# Mutations of a Minibinder Against an Iron-Molybdenum Cofactor Biosynthesis Protein

The target was a dinitrogenase iron-molybdenum cofactor biosynthesis protein from Ruminococcus, or possibly one domain of it. The site comprised a helix bearing both acidic and nonpolar side chains, a strand presenting two aspartates and a tyrosine, and nearby loops.

Target sequence: MIYKIAFASSDGENINEHFGAAKKFYIAEIDTEKDDYDIGGHVDVKPSCNGGQHEVSGFAAALDALGDVSAVVAQRAGPGAKKYIEEQGIRVYQIPLSIEQALCLLMEEKQWEVDKWRSHTKN

The binder, a 94-residue minibinder, faced this site mainly with its fourth helix.

Starting sequence: NNPDEVLRRALPDVSEERLEKLMKVVREVKAEFGAPELSVEGDGDVVVFRYRGEPIARLRRADVPMVPDSDEYLAAFRRLLRYKLKRAIRAAAQ

Here is the predicted structure of the unmutated complex.
């Protein structure tokens, strides 16, 4: 199985952004058959929350930019963002670590089994 | 120097119990791969792990689970260090 995860990060190394304030999300893949991961490039997004107004439409635009991810990871995600994202069938995690440390935490726990992630499998 | 001493000096705010668990993880990974070329150095708030002089992993003071005491974090760090070391050994063999 291949799972895609988006990480809210300004530097591509650390999960240092709140979901609503992030300008970049780095997309990583977990290959559960190889028990390995790969960190790809980033997606640029407009911040979805600049003072709390009209947050839902901003959340929708951000998720649309991220594509078919199974999970979103940020330093923080407000209750509105978490609710919106989870209603789309996407898991939300608040993990204030490096991207690689967070990936290894998710893999050690097999979080895709625990939380029943949607898979992304390409032909 | 001794990796245990480097870790202790670089992480002075970590409890002795957590520090000993972290040192054990580092020693076990080093022994598992028979990698005398795995070295540890302190650099401000960061501990840098190197294989044959090349940085392969970093442990920031803020990333050590001082606030949440979590064995899951230690297991995840063990996995990360093993992955980075395996990749570095493979790259050096090419």
């Amino acid at each position: 199985m291949i799972y895609k995860i988006a990480f809210a990060s300004s530097d591509g190394e650390n999960i240092n952004e709140h979901f609503g304030a992030a300008k970049k999300f780095y997309i990583a893949e977990i290959d559960t058959e190889k028990d390995d991961y790969d960190i790809g490039g980033h997606v640029d997004v407009k911040p979805s929350c600049n003072g709390g107004q009209h947050e839902v439409s901003g959340f929708a635009a951000a998720l649309d930019a991220l594509g078919d991810v199974s999970a979103v990871v940020a330093q923080r995600a407000g209750p509105g963002a978490k609710k919106y994202i989870e209603e789309q069938g996407i898991r939300v995690y608040q993990i204030p670590l490096s991207i690689e440390q967070a990936l290894c935490l998710l893999m050690e726990e097999k979080q895709w089994e625990v939380d029943k992630w949607r898979s992304h499998t390409k032909n | 120097n001794n990796p245990d001493e480097v870790l202790r000096r670089a992480l002075p705010d970590v409890s002795e119990e957590r520090l000993e668990k972290l040192m054990k993880v580092v020693r076990e990974v080093k022994a598992e791969f028979g990698a005398p070329e795995l070295s540890v150095e302190g650099d401000g708030d960061v501990v840098v792990f190197r294989y044959r002089g090349e940085p392969i992993a970093r442990l920031r003071r803020a990333d050590v689970p001082m606030v949440p005491d979590s064995d899951e974090y230690l297991a995840a760090f063990r996995r990360l260090l093993r992955y980075k070391l395996k990749r570095a050994i493979r790259a050096a063999a090419q």

All structures and outcomes here were computed, and none was verified by experiment. Each candidate carried one mutation and was compared with the current lead, the best design up to that point.

## R79Q

Consider R79Q, in the binder's fourth helix. Arg79 formed salt bridges with the target's Asp35 and Glu108 and lay against Cys104, Met107 and Glu108. Relative to the starting design, predicted affinity was lowered. The candidate could not be placed reliably on the target, but a neutral glutamine presumably could not replace a charge that linked the target's strand and helix.

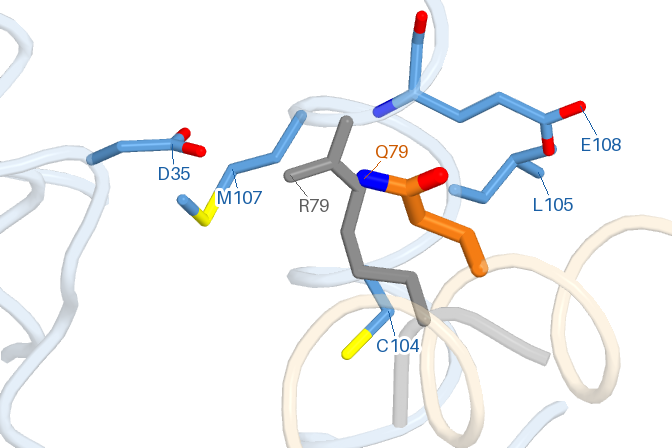
R79Q, with the old side chain in gray, the new one in orange, and target residues including Asp35 and Glu108 in blue. In every panel, a dashed line is a polar contact in that particular model; some don't hold up in repeat predictions, and the text doesn't count them.

## Y83I

One helical turn along, the binder's Tyr83 rested against the target's Tyr37, Cys104 and Met107. With Y83I, the binder ended up binding far better in the prediction, and this candidate became the current lead. Ile83 kept only the contact with Tyr37, while the binder's Tyr73 gained packing and a backbone hydrogen bond with the target's Gln101. The smaller side chain may have let the helix settle more favorably along the site.

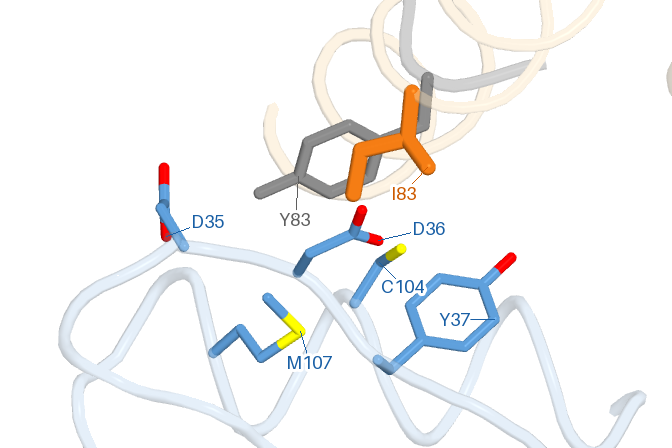
Y83I beside the target's Tyr37, Cys104 and Met107.

## A76L

The binder's Ala76, also in the fourth helix, sat against Cys104 and Leu105 of the target helix. Introduced into the current lead, A76L produced a large loss in predicted binding. No dependable complex emerged. Leucine probably needed more room than the two helices left between them.

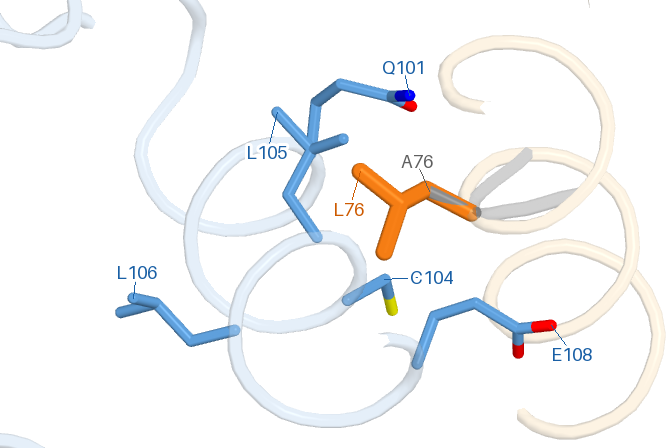
A76L, laid onto the earlier design's pose, with the target's Gln101, Cys104, Leu105 and Glu108.

## K84N

Lys84, in the binder's fourth helix, made a salt bridge with the target's Glu100. Set against the current lead, K84N ranked far worse in computed binding. Asn84 hydrogen-bonded to the target's Tyr37 and Glu100, and the binder's Leu80 reached the target's Gln101. These neutral contacts apparently did not make up for the lost charge pair.

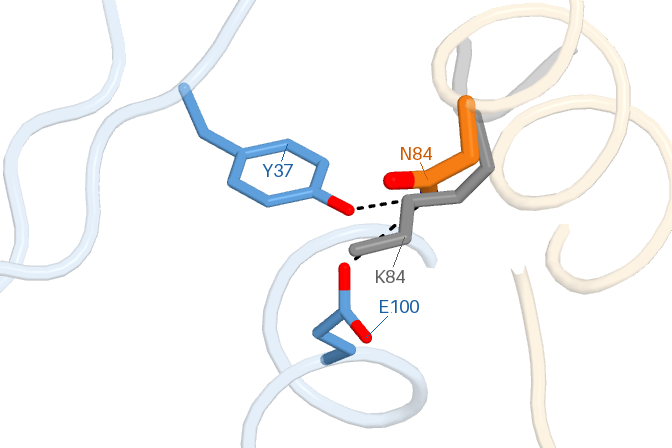
K84N with the target's Tyr37 and Glu100.

## R79W

R79W replaced the binder arginine that bridged the target's Asp35 and Glu108 and lay across Cys104 and Met107. Modelled binding deteriorated sharply versus the current lead. The binder's placement became uncertain. An indole offers ample nonpolar surface but no positive charge, which likely made it a poor partner for the two carboxylates.

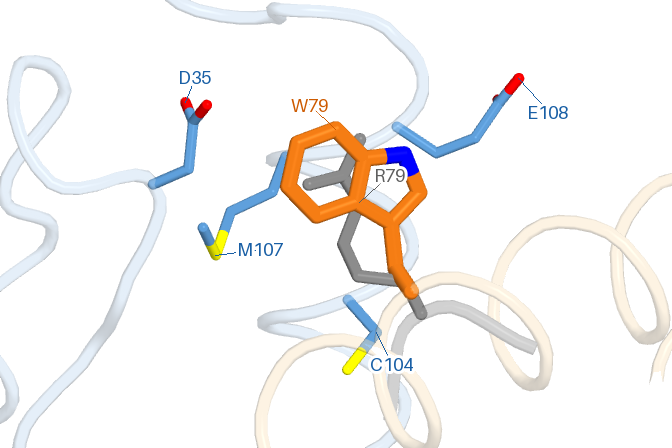
R79W among the target's Asp35, Cys104, Met107 and Glu108.

## A76V

A76V put a branched side chain where the binder's alanine met the target's Cys104 and Leu105. The mutation weakened predicted affinity. Val76 kept both contacts, but the binder's Tyr73 parted from the target's Gln101, and Arg60, in the binder's third strand, lost its hydrogen bond to the target's Asn14. Even modest bulk here seemed to disturb other parts of the interface.

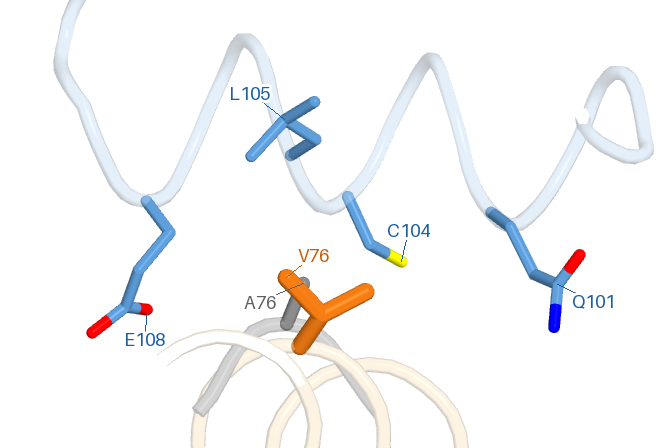
A76V with the target's Gln101, Cys104, Leu105 and Glu108.

## E72V

Consider E72V, which removed a negative charge on the binder's fourth helix from the vicinity of the target's Glu109. Expected affinity was neither raised nor lowered appreciably, and the mutation was not kept. Val72 touched the target's Leu105 and Glu109, while the binder's Tyr73 shifted its packing from the target's Gln101 to Leu105. Relief of charge repulsion was apparently insufficient for a gain.

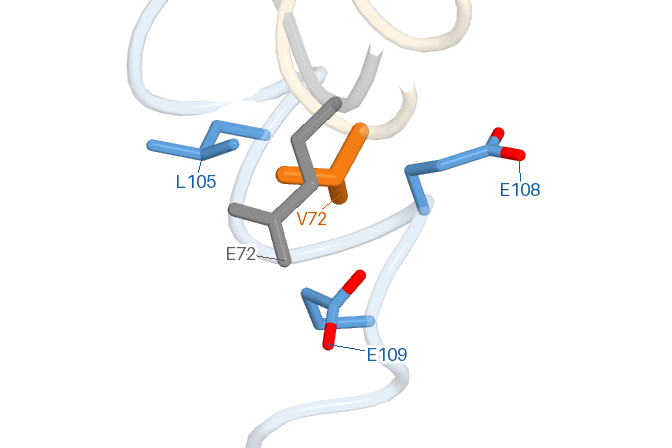
E72V beside the target's Leu105, Glu108 and Glu109.

## F77T

Phe77, in the binder's fourth helix, only grazed the target's Gln101. With F77T, the binder was predicted to bind about as well as before, and the current lead stood. Thr77 formed a hydrogen bond to Gln101. Such a bond may have been worth little because both partners could otherwise bond to water.

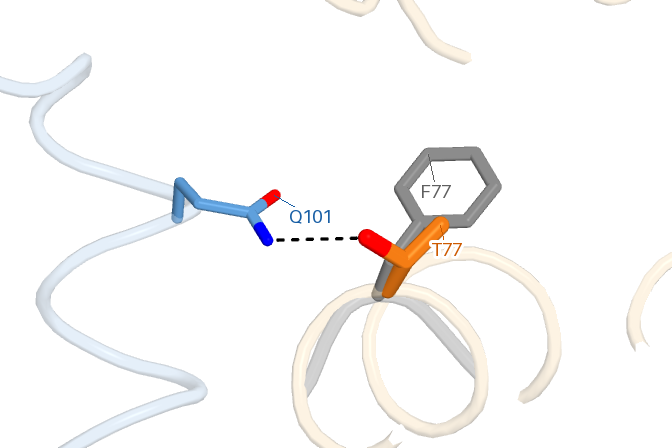
F77T next to the target's Gln101.

## Y73E

The binder's Tyr73, in the fourth helix, leaned on the target's Gln101 and made a backbone hydrogen bond with it. Placed in the current lead, Y73E produced a loss in computed binding. Glu73 instead touched the target's Leu97, as did the binder's Val64, and the bond from binder Arg60 to target Asn14 disappeared. The aromatic ring probably suited this spot better than a carboxylate approaching an already acidic surface.

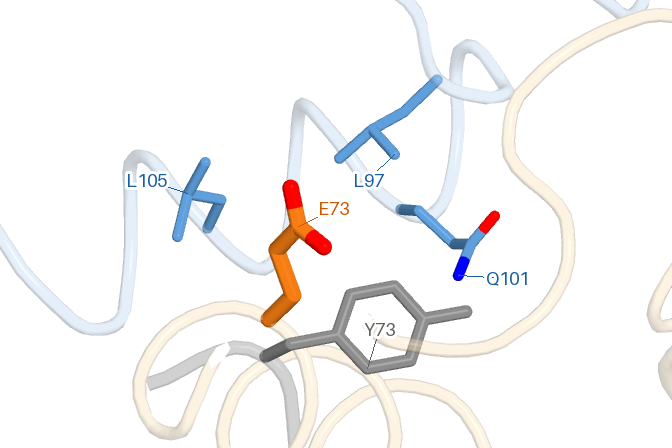
Y73E with the target's Leu97, Gln101 and Leu105.

## A76P

A76P put proline at the binder's point of contact with the target's Cys104 and Leu105. Compared with the current lead, its predicted binding was worse. Pro76 retained both neighbors and added the target's Glu108, but the binder's Tyr73 no longer rested on the target's Gln101. Proline is larger than alanine and lacks the amide hydrogen used in helical bonding, and either feature could have contributed.

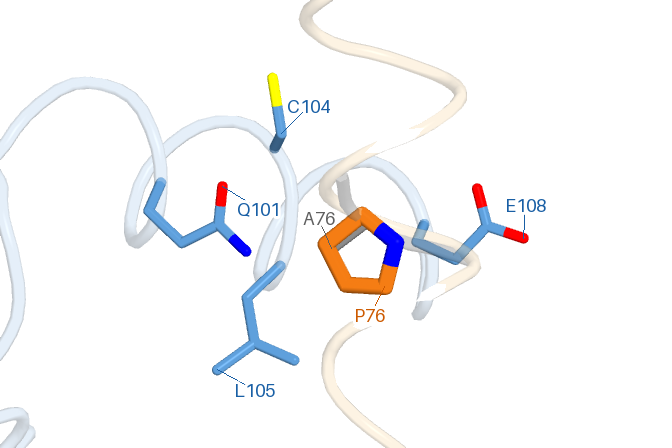
A76P facing the target's Gln101, Cys104, Leu105 and Glu108.

## R87I

Arg87, late in the binder's fourth helix, held the target strand through a salt bridge to Asp36 and a hydrogen bond to the backbone of Tyr37. With R87I, modelled binding deteriorated greatly. No trustworthy arrangement of the two proteins was found. Isoleucine can make neither polar interaction, so this end of the helix probably lost its anchor.

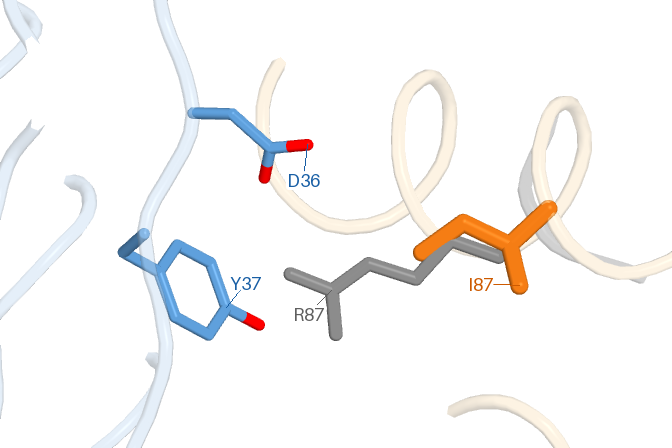
R87I, superimposed on the earlier design's pose, with the target's Asp36 and Tyr37.

## D63F

Asp63, in the binder's third helix, touched Leu97 in a target loop. D63F greatly weakened predicted affinity. Phe63 contacted the target's Asn14, Leu97 and Ser98, and the binder's Val67 also reached Leu97, but the binder's Tyr73 lost its hold on the target's Gln101. The ring may have gained its loop contacts at the cost of displacing the main binding helix.

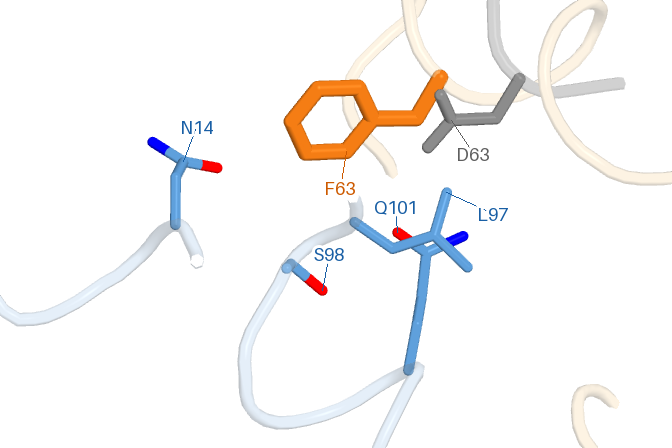
D63F among the target's Asn14, Leu97, Ser98 and Gln101.

## F77Q

Consider F77Q, at the binder phenylalanine that lightly brushed the target's Gln101. Relative to the current lead, computed affinity was lowered. Gln77 remained in marginal contact, while the binder's Tyr73 lost both its packing and its hydrogen bond with Gln101. Since threonine had been tolerated, polarity alone was an unlikely cause, and the local contacts did not explain why glutamine disturbed its neighbor.

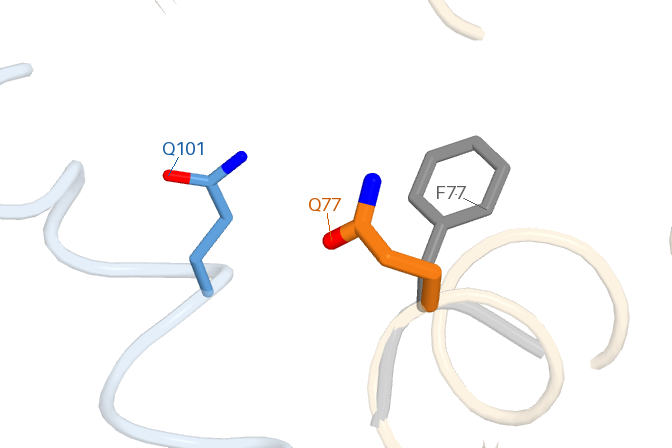
F77Q beside the target's Gln101.

## R79M

R79M substituted a flexible, uncharged chain for the binder arginine that paired with the target's Asp35 and Glu108 and touched Cys104 and Met107. The binder ended up with far worse predicted binding. Met79 lay against Cys104, Met107 and Glu108 without either salt bridge, and the links from binder Arg60 to target Asn14 and from binder Tyr73 to target Gln101 were lost. Together with glutamine and tryptophan, methionine suggested that this position depended on its charge.

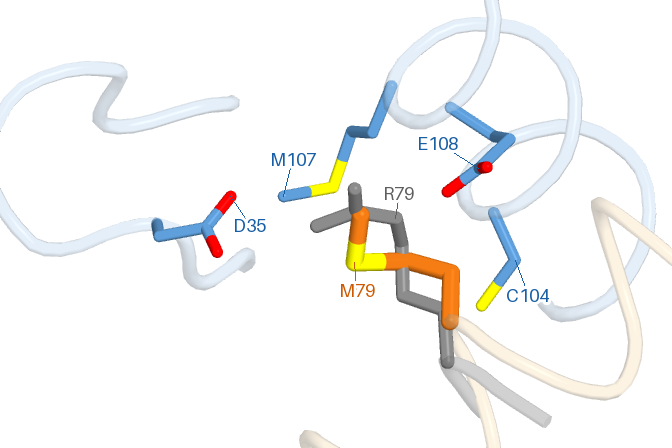
R79M with the target's Asp35, Cys104, Met107 and Glu108.

## K84F

K84F exchanged the binder lysine paired with the target's Glu100 for an aromatic residue. Introduced into the current lead, it produced a large loss in modelled binding. The geometry of the complex was too uncertain to assign contacts. As with asparagine, the missing salt bridge was the simplest explanation.

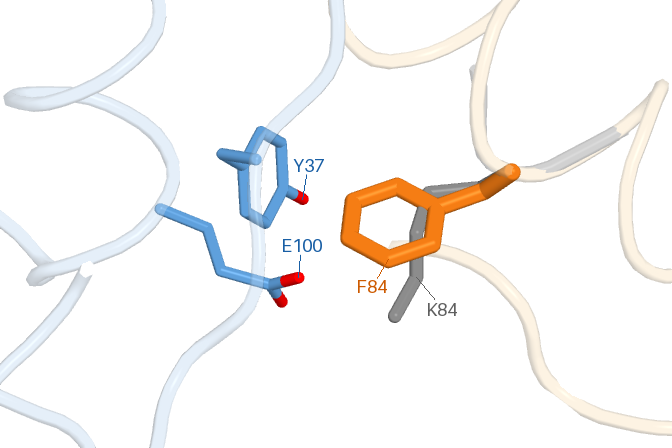
K84F, laid onto the earlier design's pose, near the target's Tyr37 and Glu100.

## A76Y

A76Y placed a phenolic ring where the binder's methyl group met the target's Cys104 and Leu105. Against the current lead, it ranked far worse in predicted binding. Tyr76 touched both residues and the target's Gln101. The binder's Arg82 and Lys86 gained salt bridges to target Asp35, and binder Ile83 reached target Met107, but binder Arg60 and Tyr73 lost their links to target Asn14 and Gln101. The helix had probably shifted to accommodate the ring, and the added contacts did not compensate.

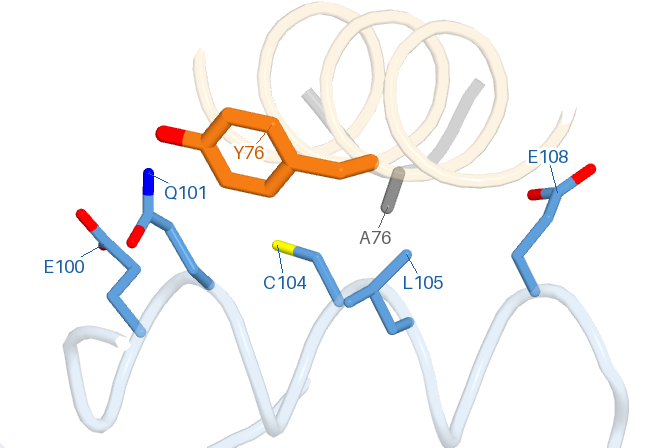
A76Y with the target's Gln101, Cys104 and Leu105.

## R87F

The binder's Arg87 engaged the side chain of the target's Asp36 and the backbone of Tyr37. With R87F, computed binding deteriorated steeply versus the current lead. The candidate had no well-defined position on the target. Phenylalanine, like isoleucine, lacks charge and side-chain hydrogen bond donors, which this strand appeared to require.

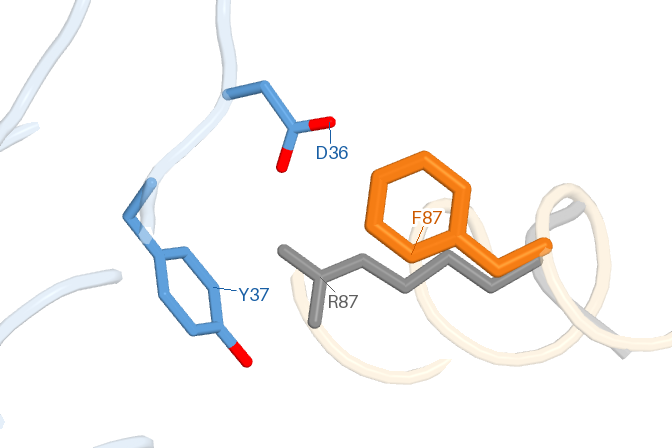
R87F, overlaid on the earlier design's pose, beside the target's Asp36 and Tyr37.

## E72R

E72R reversed the charge of the binder glutamate that lay close to the target's Glu109. The mutation improved predicted affinity, and this candidate became the current lead. Arg72 formed a salt bridge with Glu109 and lay along both it and the target's Leu105, while the binder's Tyr73 gained contact with the target's Leu97. Valine had touched the same two residues without benefit, so the gain probably came from the complementary charge.

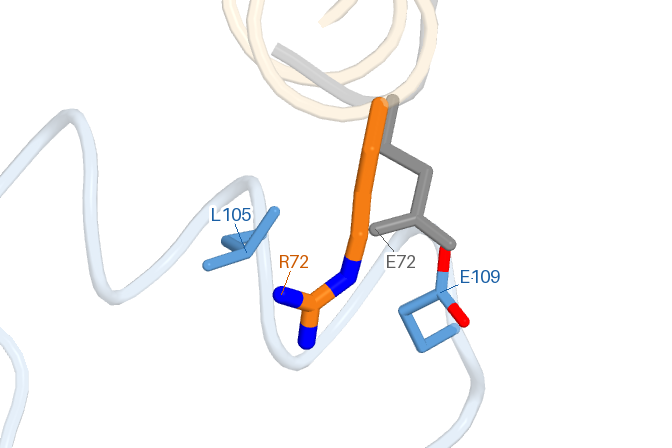
E72R with the target's Leu105 and Glu109.

## Y83I with E72R

The best design overall carried Y83I and E72R. Its predicted binding was far better than that of the starting design, and its interface was modelled with confidence.

Final sequence: NNPDEVLRRALPDVSEERLEKLMKVVREVKAEFGAPELSVEGDGDVVVFRYRGEPIARLRRADVPMVPDSDRYLAAFRRLLRIKLKRAIRAAAQ

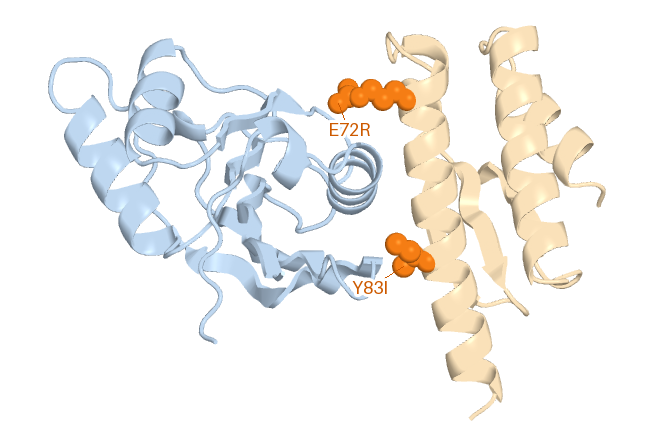
The whole final complex, with the target in pale blue, the binder in pale orange, and the side chains changed by Y83I and E72R as orange spheres.

## What the target wanted from a binder

The predictions favored a helix that met the target's acidic groups with long, positively charged side chains. Binder Arg79 paired with target Asp35 and Glu108, Lys84 with Glu100, Arg87 with Asp36, and Arg72 with Glu109. Every neutral replacement tried at binder positions 79, 84 and 87 lowered predicted affinity, usually by a large margin.

Between these charges, the predictions favored compact nonpolar residues. Alanine at binder position 76, against target Cys104 and Leu105, outranked every larger residue tried, and isoleucine at 83, against target Tyr37, far outranked tyrosine. Tyrosine was preferred to glutamate at binder position 73, whose contact with target Gln101 was lost in many lower-ranked candidates. Position 77 accepted phenylalanine or threonine. The binder's Arg60, Ala75 and Leu80 also lined the interface but were not varied.

The changes to avoid, by these predictions, were removal of the salt bridges, bulk or proline at binder position 76, phenylalanine at 63, glutamate at 73 and glutamine at 77. Extra contacts were no guarantee of better predicted binding, particularly when they came at the expense of a charge pair or the close fit of the helix.